Binder design against a bacterial BLUF domain-containing protein

Target, a BLUF domain-containing protein: MNLTRLVYYSQRNPSMSLNMEELLEVCQRNNAPMNVTGILHYNGNYFLQVLEGGRAEVSAIYHRIAADPRHVNIILMSCTDVRERIFPTWSMGLHEGMGEETNEIFLRYFPSNTVNPEAVSVESLLDFLQDVSSELA

Starting minibinder: SKEKAKKFLRFMAAQQIMIGMFYSEEDANRVFNALVSILQKIADKWLSEDDKAEIQRLIDEAAAEPEKVKRHAKLAKVMQRMEELMSQ

Co-folded model of the target and the binder:
């Protein structure tokens, strides 16, 4: 196995201004020479990032990311050996969601207004979707 | 309402990468299918026939993606596109 996939999430540092175009450009510039690919997801409060590449290269990029003052409370979710990349053609893609107005609905089904991958149960999410579907009928 | 539907689209688009990464294949598929049904209802209510056809093509492309994380990433893009069309 010569590929590593690392997944982390973190909180935006509210004390710093954030320009997503500039952040993406920095990620792409740092990742491309090292053959690291992936996707950066941002929802206004949190980052979720997937990095794929050689173990040494992914580790080096992760240490640089961990030192970046634009986010705090960085949680490593996984670091595994993989056979193939999910995002082989992007030095870093961007998926941007703006979920501020979802706090009221979110709290009906989730314990806080903080997006946390481990806090969302499948059954709660499916119950929410069923209610939405019924309102649309 | 239309505005509630747009807020739903933004909220759920933001969740798709986490769903694709952390849910089992079975659970991710259950969520995907429920979302497709809702997207089709939203499209029926608020999109023109041409825009509905565009959205349905994008849904079909997402559904054809065999890799779980990519499939949900594509679904997120469908939701973003729907919101854009609903805001014109």
């Amino acid at each position: 196995m010569n590929l590593t996939r690392l997944v982390y999430y973190s909180q935006r540092n509210p004390s710093m201004s954030l320009n997503m175009e500039e952040l993406l450009e920095v990620c792409q510039r740092n990742n491309a020479p090292m053959n690291v690919t992936g996707i950066l997801h941002y929802n206004g409060n949190y980052f979720l990032q997937v990095l794929e590449g050689g173990r040494a290269e992914v580790s080096a990029i992760y240490h640089r990311i961990a030192a970046d003052p634009r986010h705090v409370n960085i949680i490593l979710m996984s670091c595994t050996d993989v056979r193939e990349r999910i995002f082989p053609t992007w030095s870093m893609g961007l998926h941007e969601g703006m979920g501020e107005e979802t706090n009221e609905i979110f709290l009906r089904y989730f314990p806080s207004n903080t997006v946390n991958p481990e806090a969302v149960s499948v059954e709660s999410l499916l119950d929410f979707l069923q209610d939405v579907s019924s309102e649309l009928a | 309402s239309k505005e509630k539907a747009k807020k739903f689209l933004r909220f759920m688009a933001a969740q798709q990468i986490m769903i694709g990464m952390f849910y089992s294949e079975e659970d991710a598929n259950r969520v995907f299918n429920a979302l497709v049904s809702i997207l089709q209802k939203i499209a029926d209510k608020w999109l023109s026939e041409d825009d509905k056809a565009e959205i349905q093509r994008l849904i079909d492309e997402a559904a054809a993606e065999p890799e779980k994380v990519k499939r949900h990433a594509k679904l997120a893009k469908v939701m973003q596109r729907m919101e854009e069309l609903m805001s014109q």

Nothing here was measured in an experiment; all structures and effects on binding are computational predictions.

What happens when A is changed to L at position 73, in the binder's fourth helix?

Prediction: The variant is predicted to bind better and becomes the current lead. A73 has no steady contact with the target, whereas L73 lies against the target's F87 and H95. The longer hydrophobic side chain probably fills space that alanine cannot reach.

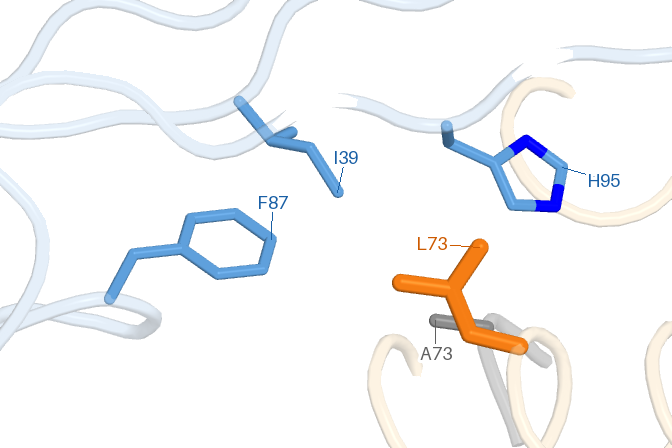
A to L at position 73 near target I39, F87 and H95, with the old side chain gray, the new one orange and target residues blue. In every panel, a dashed line is a polar contact in that particular model; the text counts only contacts that most of the models share.

What is the effect of A to G at position 14, in the binder's first helix?

Prediction: Predicted affinity rises, and this variant takes over as the current lead. In the previous lead, A14 only grazes the target's H41 and Y46, while G14 hydrogen bonds to both through its backbone. Glycine usually costs a helix some stability, but removing the methyl group may let this one sit closer to the target.

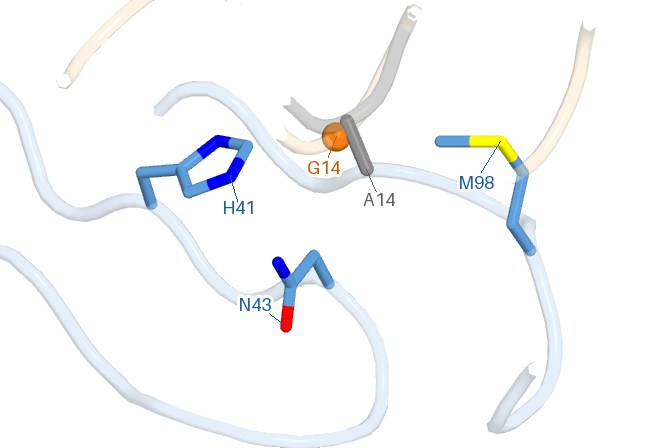
A to G at position 14, with target H41, N43 and M98.

How does the binder fare with K to E at position 7, F to A at 11, M to F at 12 and L to I at 73?

Prediction: Predicted binding is about the same, so the current lead stays. A11 gives up phenylalanine's contacts with target N103 and F106 and touches I105 instead. F12, however, settles against target F106, L125, F128 and L129, far more fully than methionine did. E7 forms a salt bridge with target R108, and I73 still meets F87. The new ring at 12 may compensate for the one lost at 11.

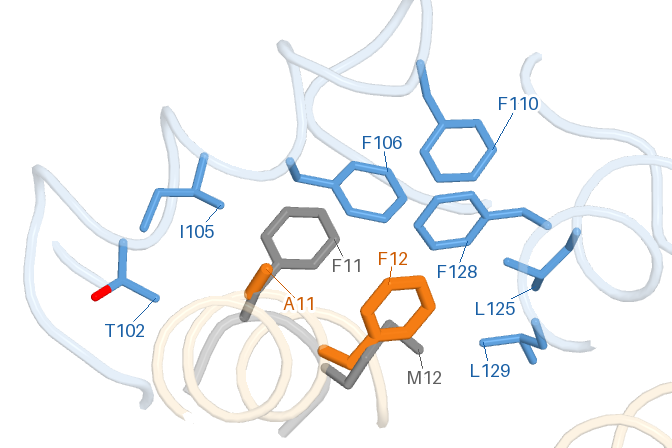
M to F at position 12 and F to A at 11, with target residues including I105, F106, F128 and L129.

What follows from F to I at position 11 with L to Y at 35, in the binder's second helix?

Prediction: The pair is expected to hurt and is not kept. I11 touches target I105 in place of N103 and F106, while Y35 contacts target L129 just as leucine did. Losing the aromatic contact with F106, with no new ring at binder position 12, is a plausible cause, though the tyrosine may contribute.

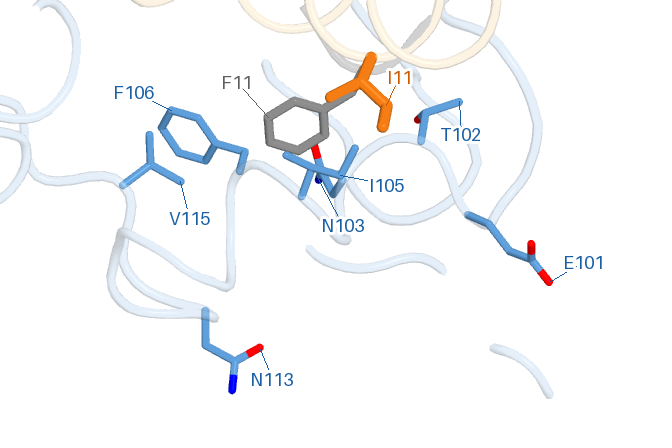
F to I at position 11, with target residues including N103, I105 and F106.

How does Y to M at position 23, in the loop after the binder's first helix, affect binding?

Prediction: Little change is predicted, and the current lead is retained. Methionine loses tyrosine's hydrogen bond to the backbone of target V120 but still covers V122 and L125. This suggests that hydrophobic contact matters more here than the hydroxyl group.

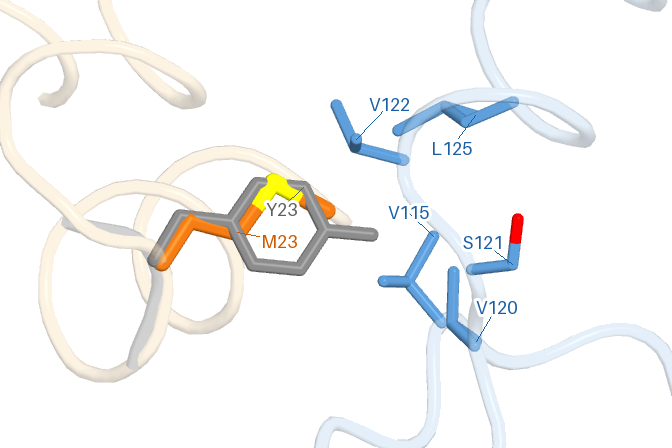
Y to M at position 23, with target residues including V120, V122 and L125.

What does W to F at position 46, in the binder's second helix, do?

Prediction: The predicted effect is roughly neutral, leaving the current lead in place. W46 rests on target L136, and the smaller phenylalanine has no steady contact. This interaction seems dispensable, perhaps because binder K41 and I42 also touch L136.

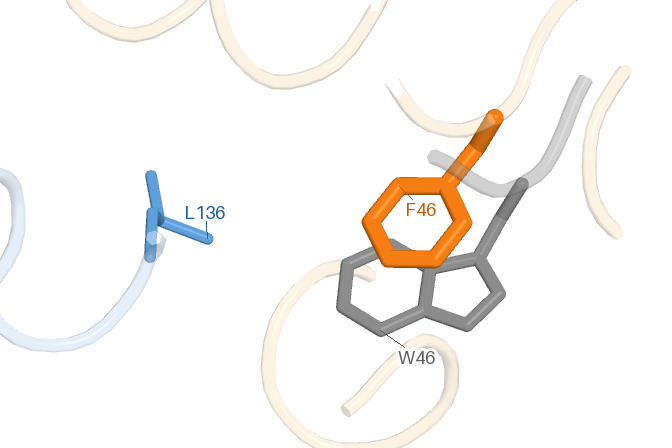
W to F at position 46, with target L136.

What happens with I to Q at position 17 and K to M at 41?

Prediction: Predicted affinity falls, and neither mutation is carried forward. Q17 keeps isoleucine's contacts with target H41 and L48 and adds a hydrogen bond to the L48 backbone. M41 lies against target S133, L136 and A137 but cannot make lysine's hydrogen bonds to S133. Either those lost bonds or the cost of burying a polar amide at 17 could be responsible.

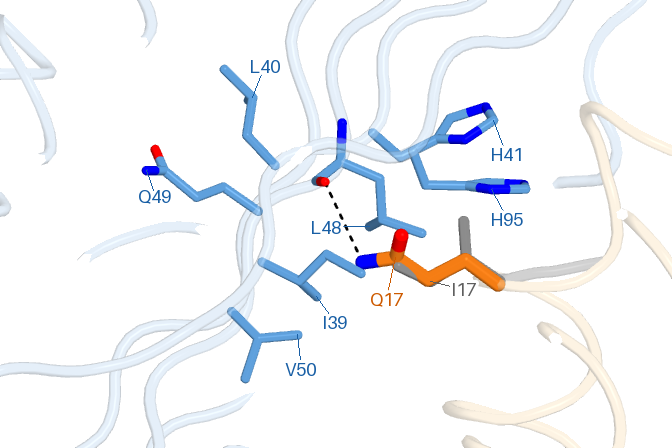
I to Q at position 17, with target residues including I39, H41, L48 and V50.

What is the result of Y to N at position 23, D to V at 27, R to N at 30 and W to Y at 46?

Prediction: The variant is predicted to bind far worse and is discarded. N23, N30 and Y46 all lack steady contact, so the binder loses its tyrosine against target V122 and L125, its salt bridge to E123 and its tryptophan against L136. V27 still touches target V122. Uncovering the hydrophobic patch beside position 23 is a likely contributor, although no single mutation can be blamed.

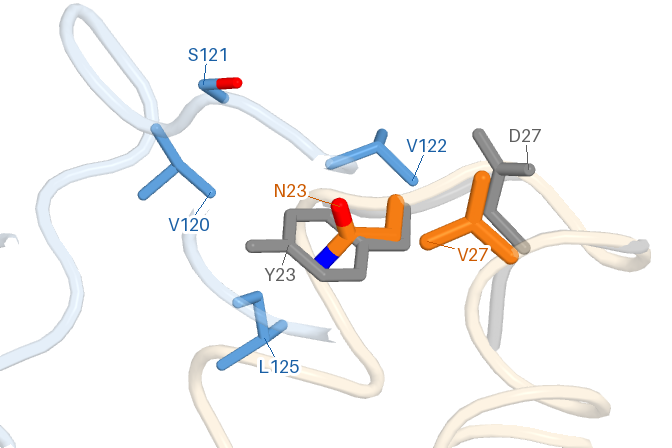
Y to N at position 23 and D to V at 27, with target V120, S121, V122 and L125.

How does the binder respond to Q to N at position 15 with A to L at 34?

Prediction: The predicted effect is positive, and the variant becomes the current lead. N15 retains glutamine's contact with target V115 and adds a hydrogen bond to target Y46. L34 meets target L129, as alanine did, but offers more hydrophobic surface. A better placed amide and fuller packing could each help.

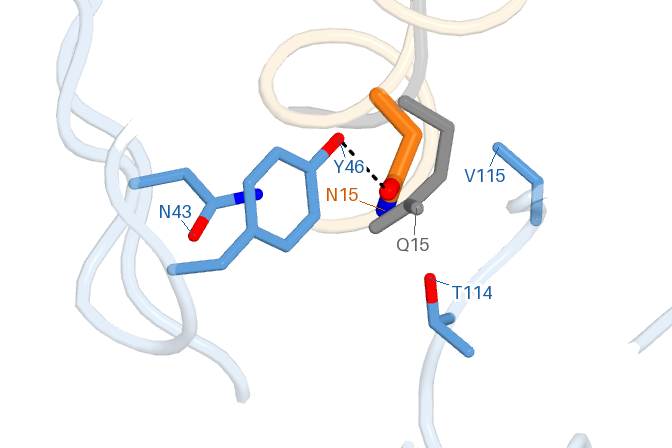
Q to N at position 15, with target N43, Y46, T114 and V115.

What does F to I at position 11 do on its own?

Prediction: Predicted affinity falls sharply, so the current lead keeps F11. Phenylalanine contacts target T102 and F106, while isoleucine contacts M98, N103 and F106. The contacts alone do not explain so large a loss. A branched aliphatic side chain may be a poor substitute for a flat ring beside F106, at least without another ring at binder position 12.

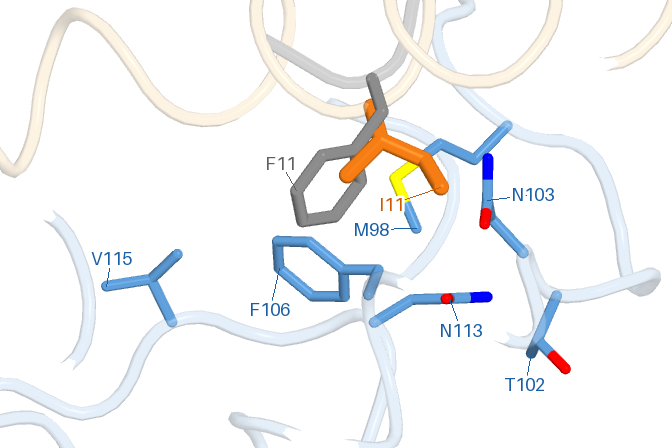
F to I at position 11, with target residues including M98, T102, N103 and F106.

What is the effect of R to M at position 30, in the binder's second helix?

Prediction: Predicted affinity hardly moves, and the current lead stands. Methionine gives up the salt bridge to target E123 but preserves the contact with L126. The charge pair appears to add little, as is common when water can compete for both partners.

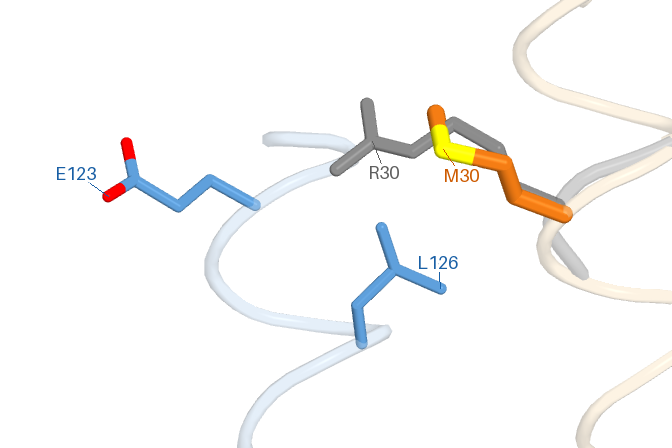
R to M at position 30, with target E123 and L126.

How does M to L at position 18, in the binder's first helix, fare?

Prediction: This mutation is expected to hurt and is dropped. M18 spans target Y46, L48, V115, N116 and P117, whereas L18 no longer reaches N116 or P117. The site seems to suit methionine's long, flexible chain better than a shorter, branched one.

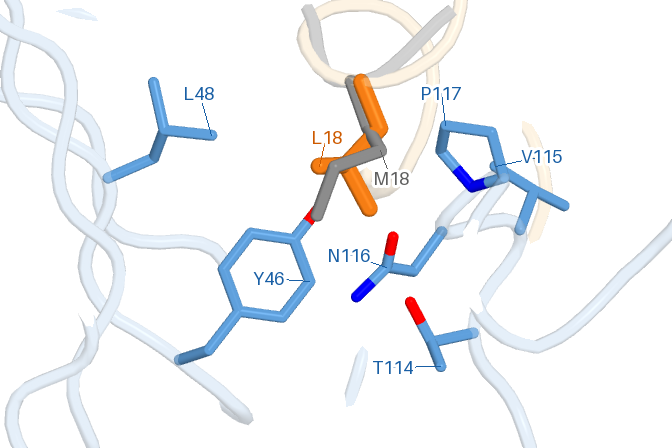
M to L at position 18, with target residues including Y46, L48, N116 and P117.

What follows from L to A at position 34 with E to D at 67?

Prediction: The predicted effect is negative, so the current lead is unchanged. A34 still touches target L129, though with a smaller side chain. In a binder loop, the shorter D67 only brushes target I86, against which glutamate rested. The result fits a benefit from leucine at 34, but either shortening could account for it.

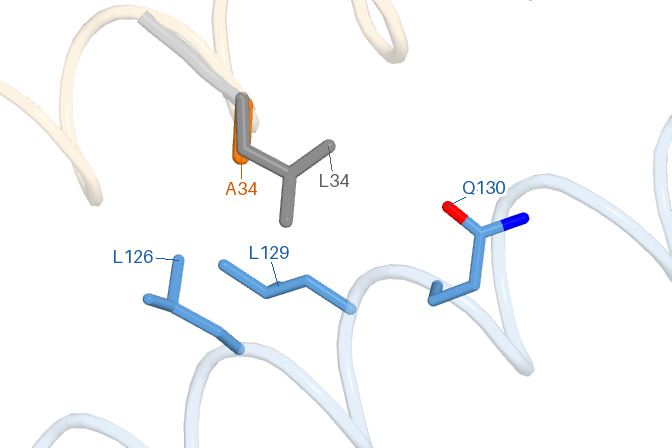
L to A at position 34, with target L126, L129 and Q130.

What happens with M to Y at position 18 and L to E at 35?

Prediction: The variant is predicted to bind worse and is set aside. Y18 keeps target L48, V115 and P117 but trades Y46 and N116 for H41. Nearby, binder G14 and N15 lose their hydrogen bonds to target N43 and Y46, suggesting that the rigid ring disturbs the fit. E35 also places a charge against the target's hydrophobic L129, which may add a penalty.

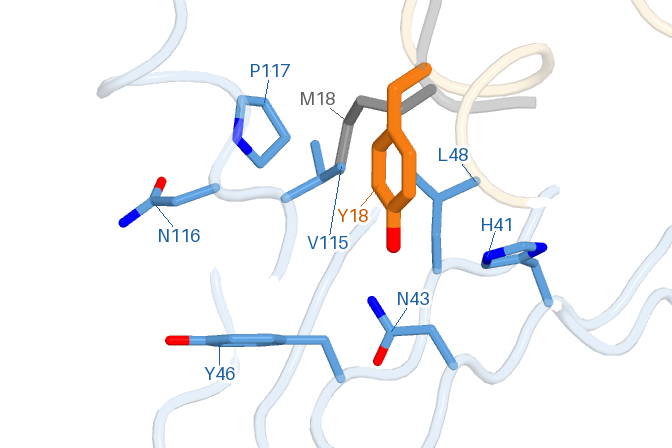
M to Y at position 18, with target residues including H41, N43, Y46 and L48.

What is the result of E to Q at position 3, K to E at 7, F to Y at 8 and F to L at 11?

Prediction: Predicted affinity falls, and the current lead remains. Neither residue at position 3 makes steady contact. Y8 loses target L129 but gains a hydrogen bond to E135, and L11 touches target M98, F106 and F128. E7 lies against target E100, where lysine lay against E101. Bringing acidic side chains together or removing the ring at 11 could outweigh the new bond.

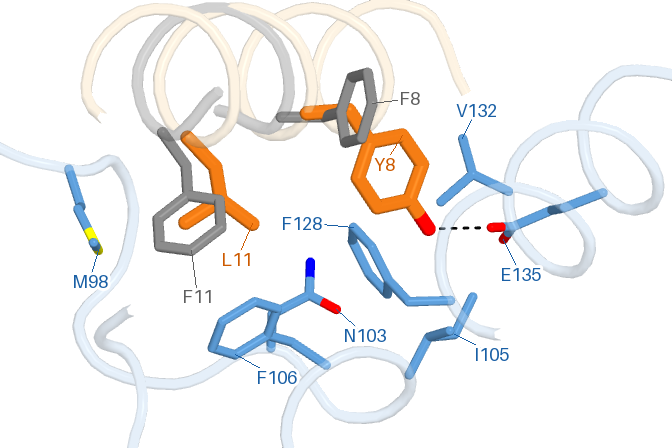
F to L at position 11 and F to Y at 8, with target residues including F106, F128, V132 and E135.

How does the binder fare with Y to M at position 23, D to K at 27, L to M at 35 and K to E at 70?

Prediction: The variant is predicted to bind far worse and is not kept. The binder shifts on the target, and the hydrogen bonds from G14 and N15 to target N43 and Y46 disappear. M23 leaves target P117 and L125, while K27 and M35 still touch V122 and L129, respectively. E70 trades lysine's contact and hydrogen bond with target I86 for a salt bridge to R5. Since methionine at 23 was tolerated earlier, the other mutations or the combination probably drive the loss.

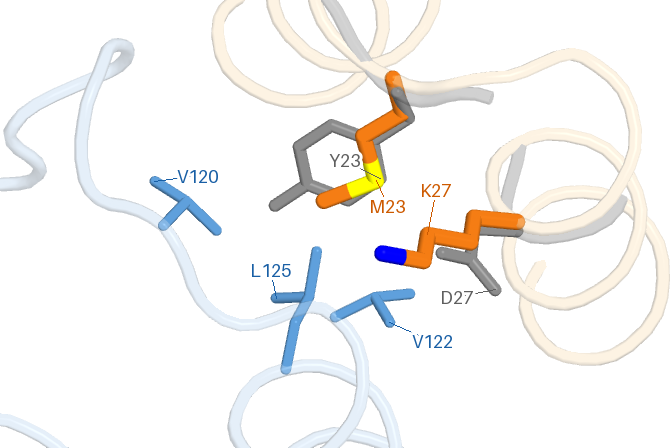
Y to M at position 23 and D to K at 27, with the old binder laid onto the new pose and target V120, V122 and L125.

What is the effect of K to A at position 7, F to Y at 8, F to Q at 22 and M to L at 79?

Prediction: Predicted affinity rises, making this variant the current lead. Y8 lies against target F106, F128 and V132 and hydrogen bonds to E135. Binder K4 also gains a salt bridge to E135, and F11 reaches target F110. A7 only grazes target E101 and F106, Q22 keeps M77 but loses V7 and P117, and position 79 still makes no steady contact. Tyrosine alongside an intact F11 may explain the gain, but its contribution is not isolated.

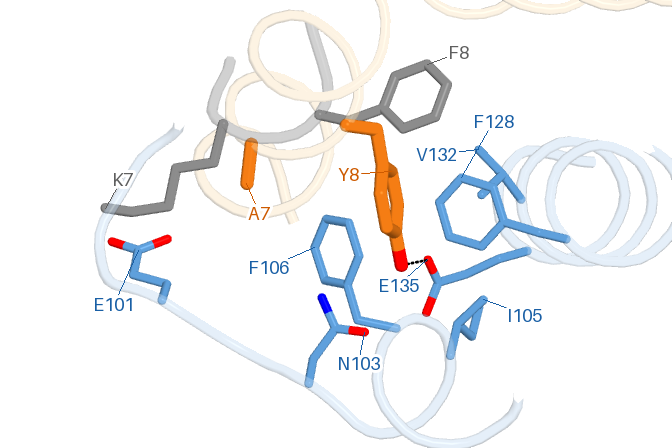
F to Y at position 8 and K to A at 7, with target residues including E101, F106, F128 and E135.

What does I to Y at position 38, in the binder's second helix, do?

Prediction: The mutation is expected to hurt, so the current lead keeps I38. Isoleucine sits among target L129, V132 and S133, whereas tyrosine leaves L129 and reaches L136. Binder I42 loses its own contact with L136, and K41 its hydrogen bond to the S133 backbone. The ring probably crowds its neighbors.

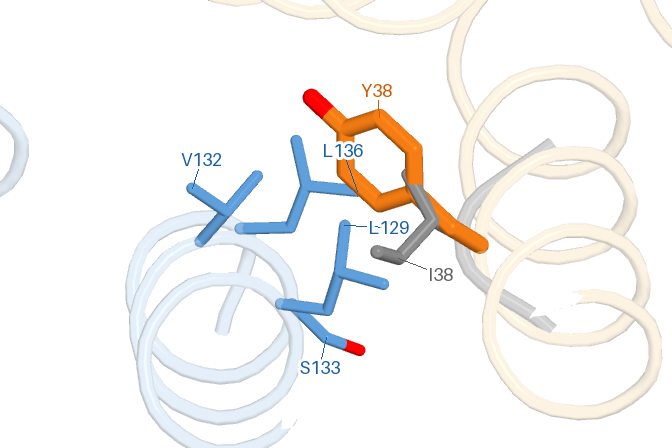
I to Y at position 38, with target L129, V132, S133 and L136.

What happens with Y to G at position 23 and W to Y at 46?

Prediction: The predicted effect is strongly negative, and the variant is discarded. G23 has no side chain to cover target V122 and L125, and Y46 does not hold the contact with L136. Because phenylalanine at 46 lost that contact at little predicted cost, position 23 is the likelier cause. Still, tyrosine at 46 accompanies both the glycine and the asparagine at 23, so it cannot be excluded.

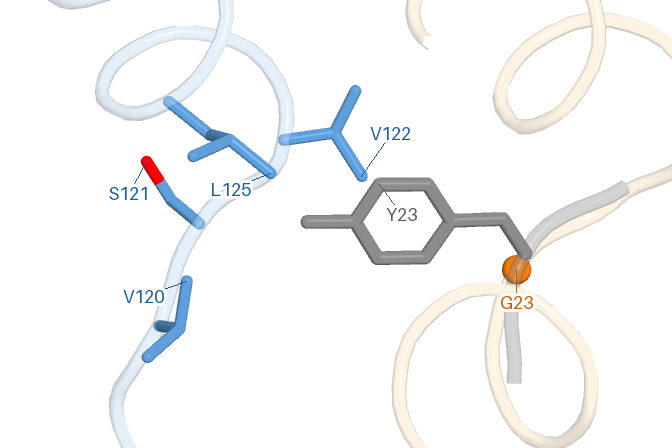
Y to G at position 23, with target V120, S121, V122 and L125.

The best design overall is the current lead, which carries A7, Y8, G14, N15, Q22, L34, L73 and L79. It is predicted to bind far better than the starting binder, and its modelled interface is confident.

Final sequence: SKEKAKAYLRFMAGNQIMIGMQYSEEDANRVFNLLVSILQKIADKWLSEDDKAEIQRLIDEAAAEPEKVKRHLKLAKVLQRMEELMSQ

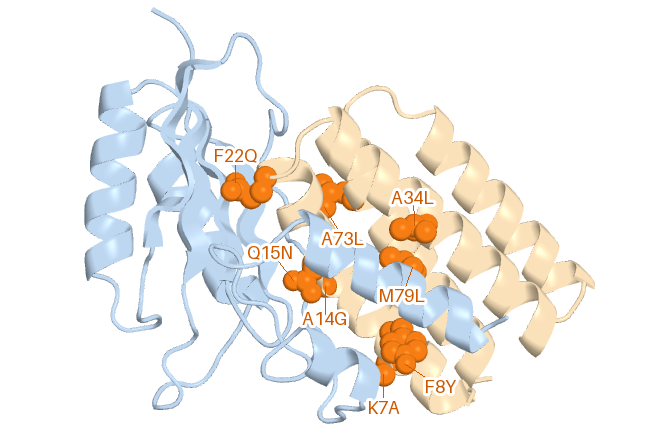
The whole final complex, with the target pale blue, the binder pale orange and side chains that differ from the start as orange spheres.

The predictions favor a binder that covers the target's hydrophobic helical surface with well-fitted side chains. That means aromatic rings at binder positions 8 and 11 against target F106 and F128, and tyrosine or methionine at 23 against V122 and L125. Leucines at 34 and 35 and isoleucine at 38 gather around target L129, and leucine at 73 reaches F87. Near target H41, N43 and Y46, the favored designs have glycine at 14 and asparagine at 15 for hydrogen bonding, followed by hydrophobic I17 and flexible M18. They also keep K41 bonded to target S133.

The predictions argue against replacing the ring at 11 without compensation, putting leucine at 18 or crowding 38 with tyrosine, and, less directly, against small or polar residues at 23. The salt bridge from binder R30 and the contact from W46 each appear dispensable.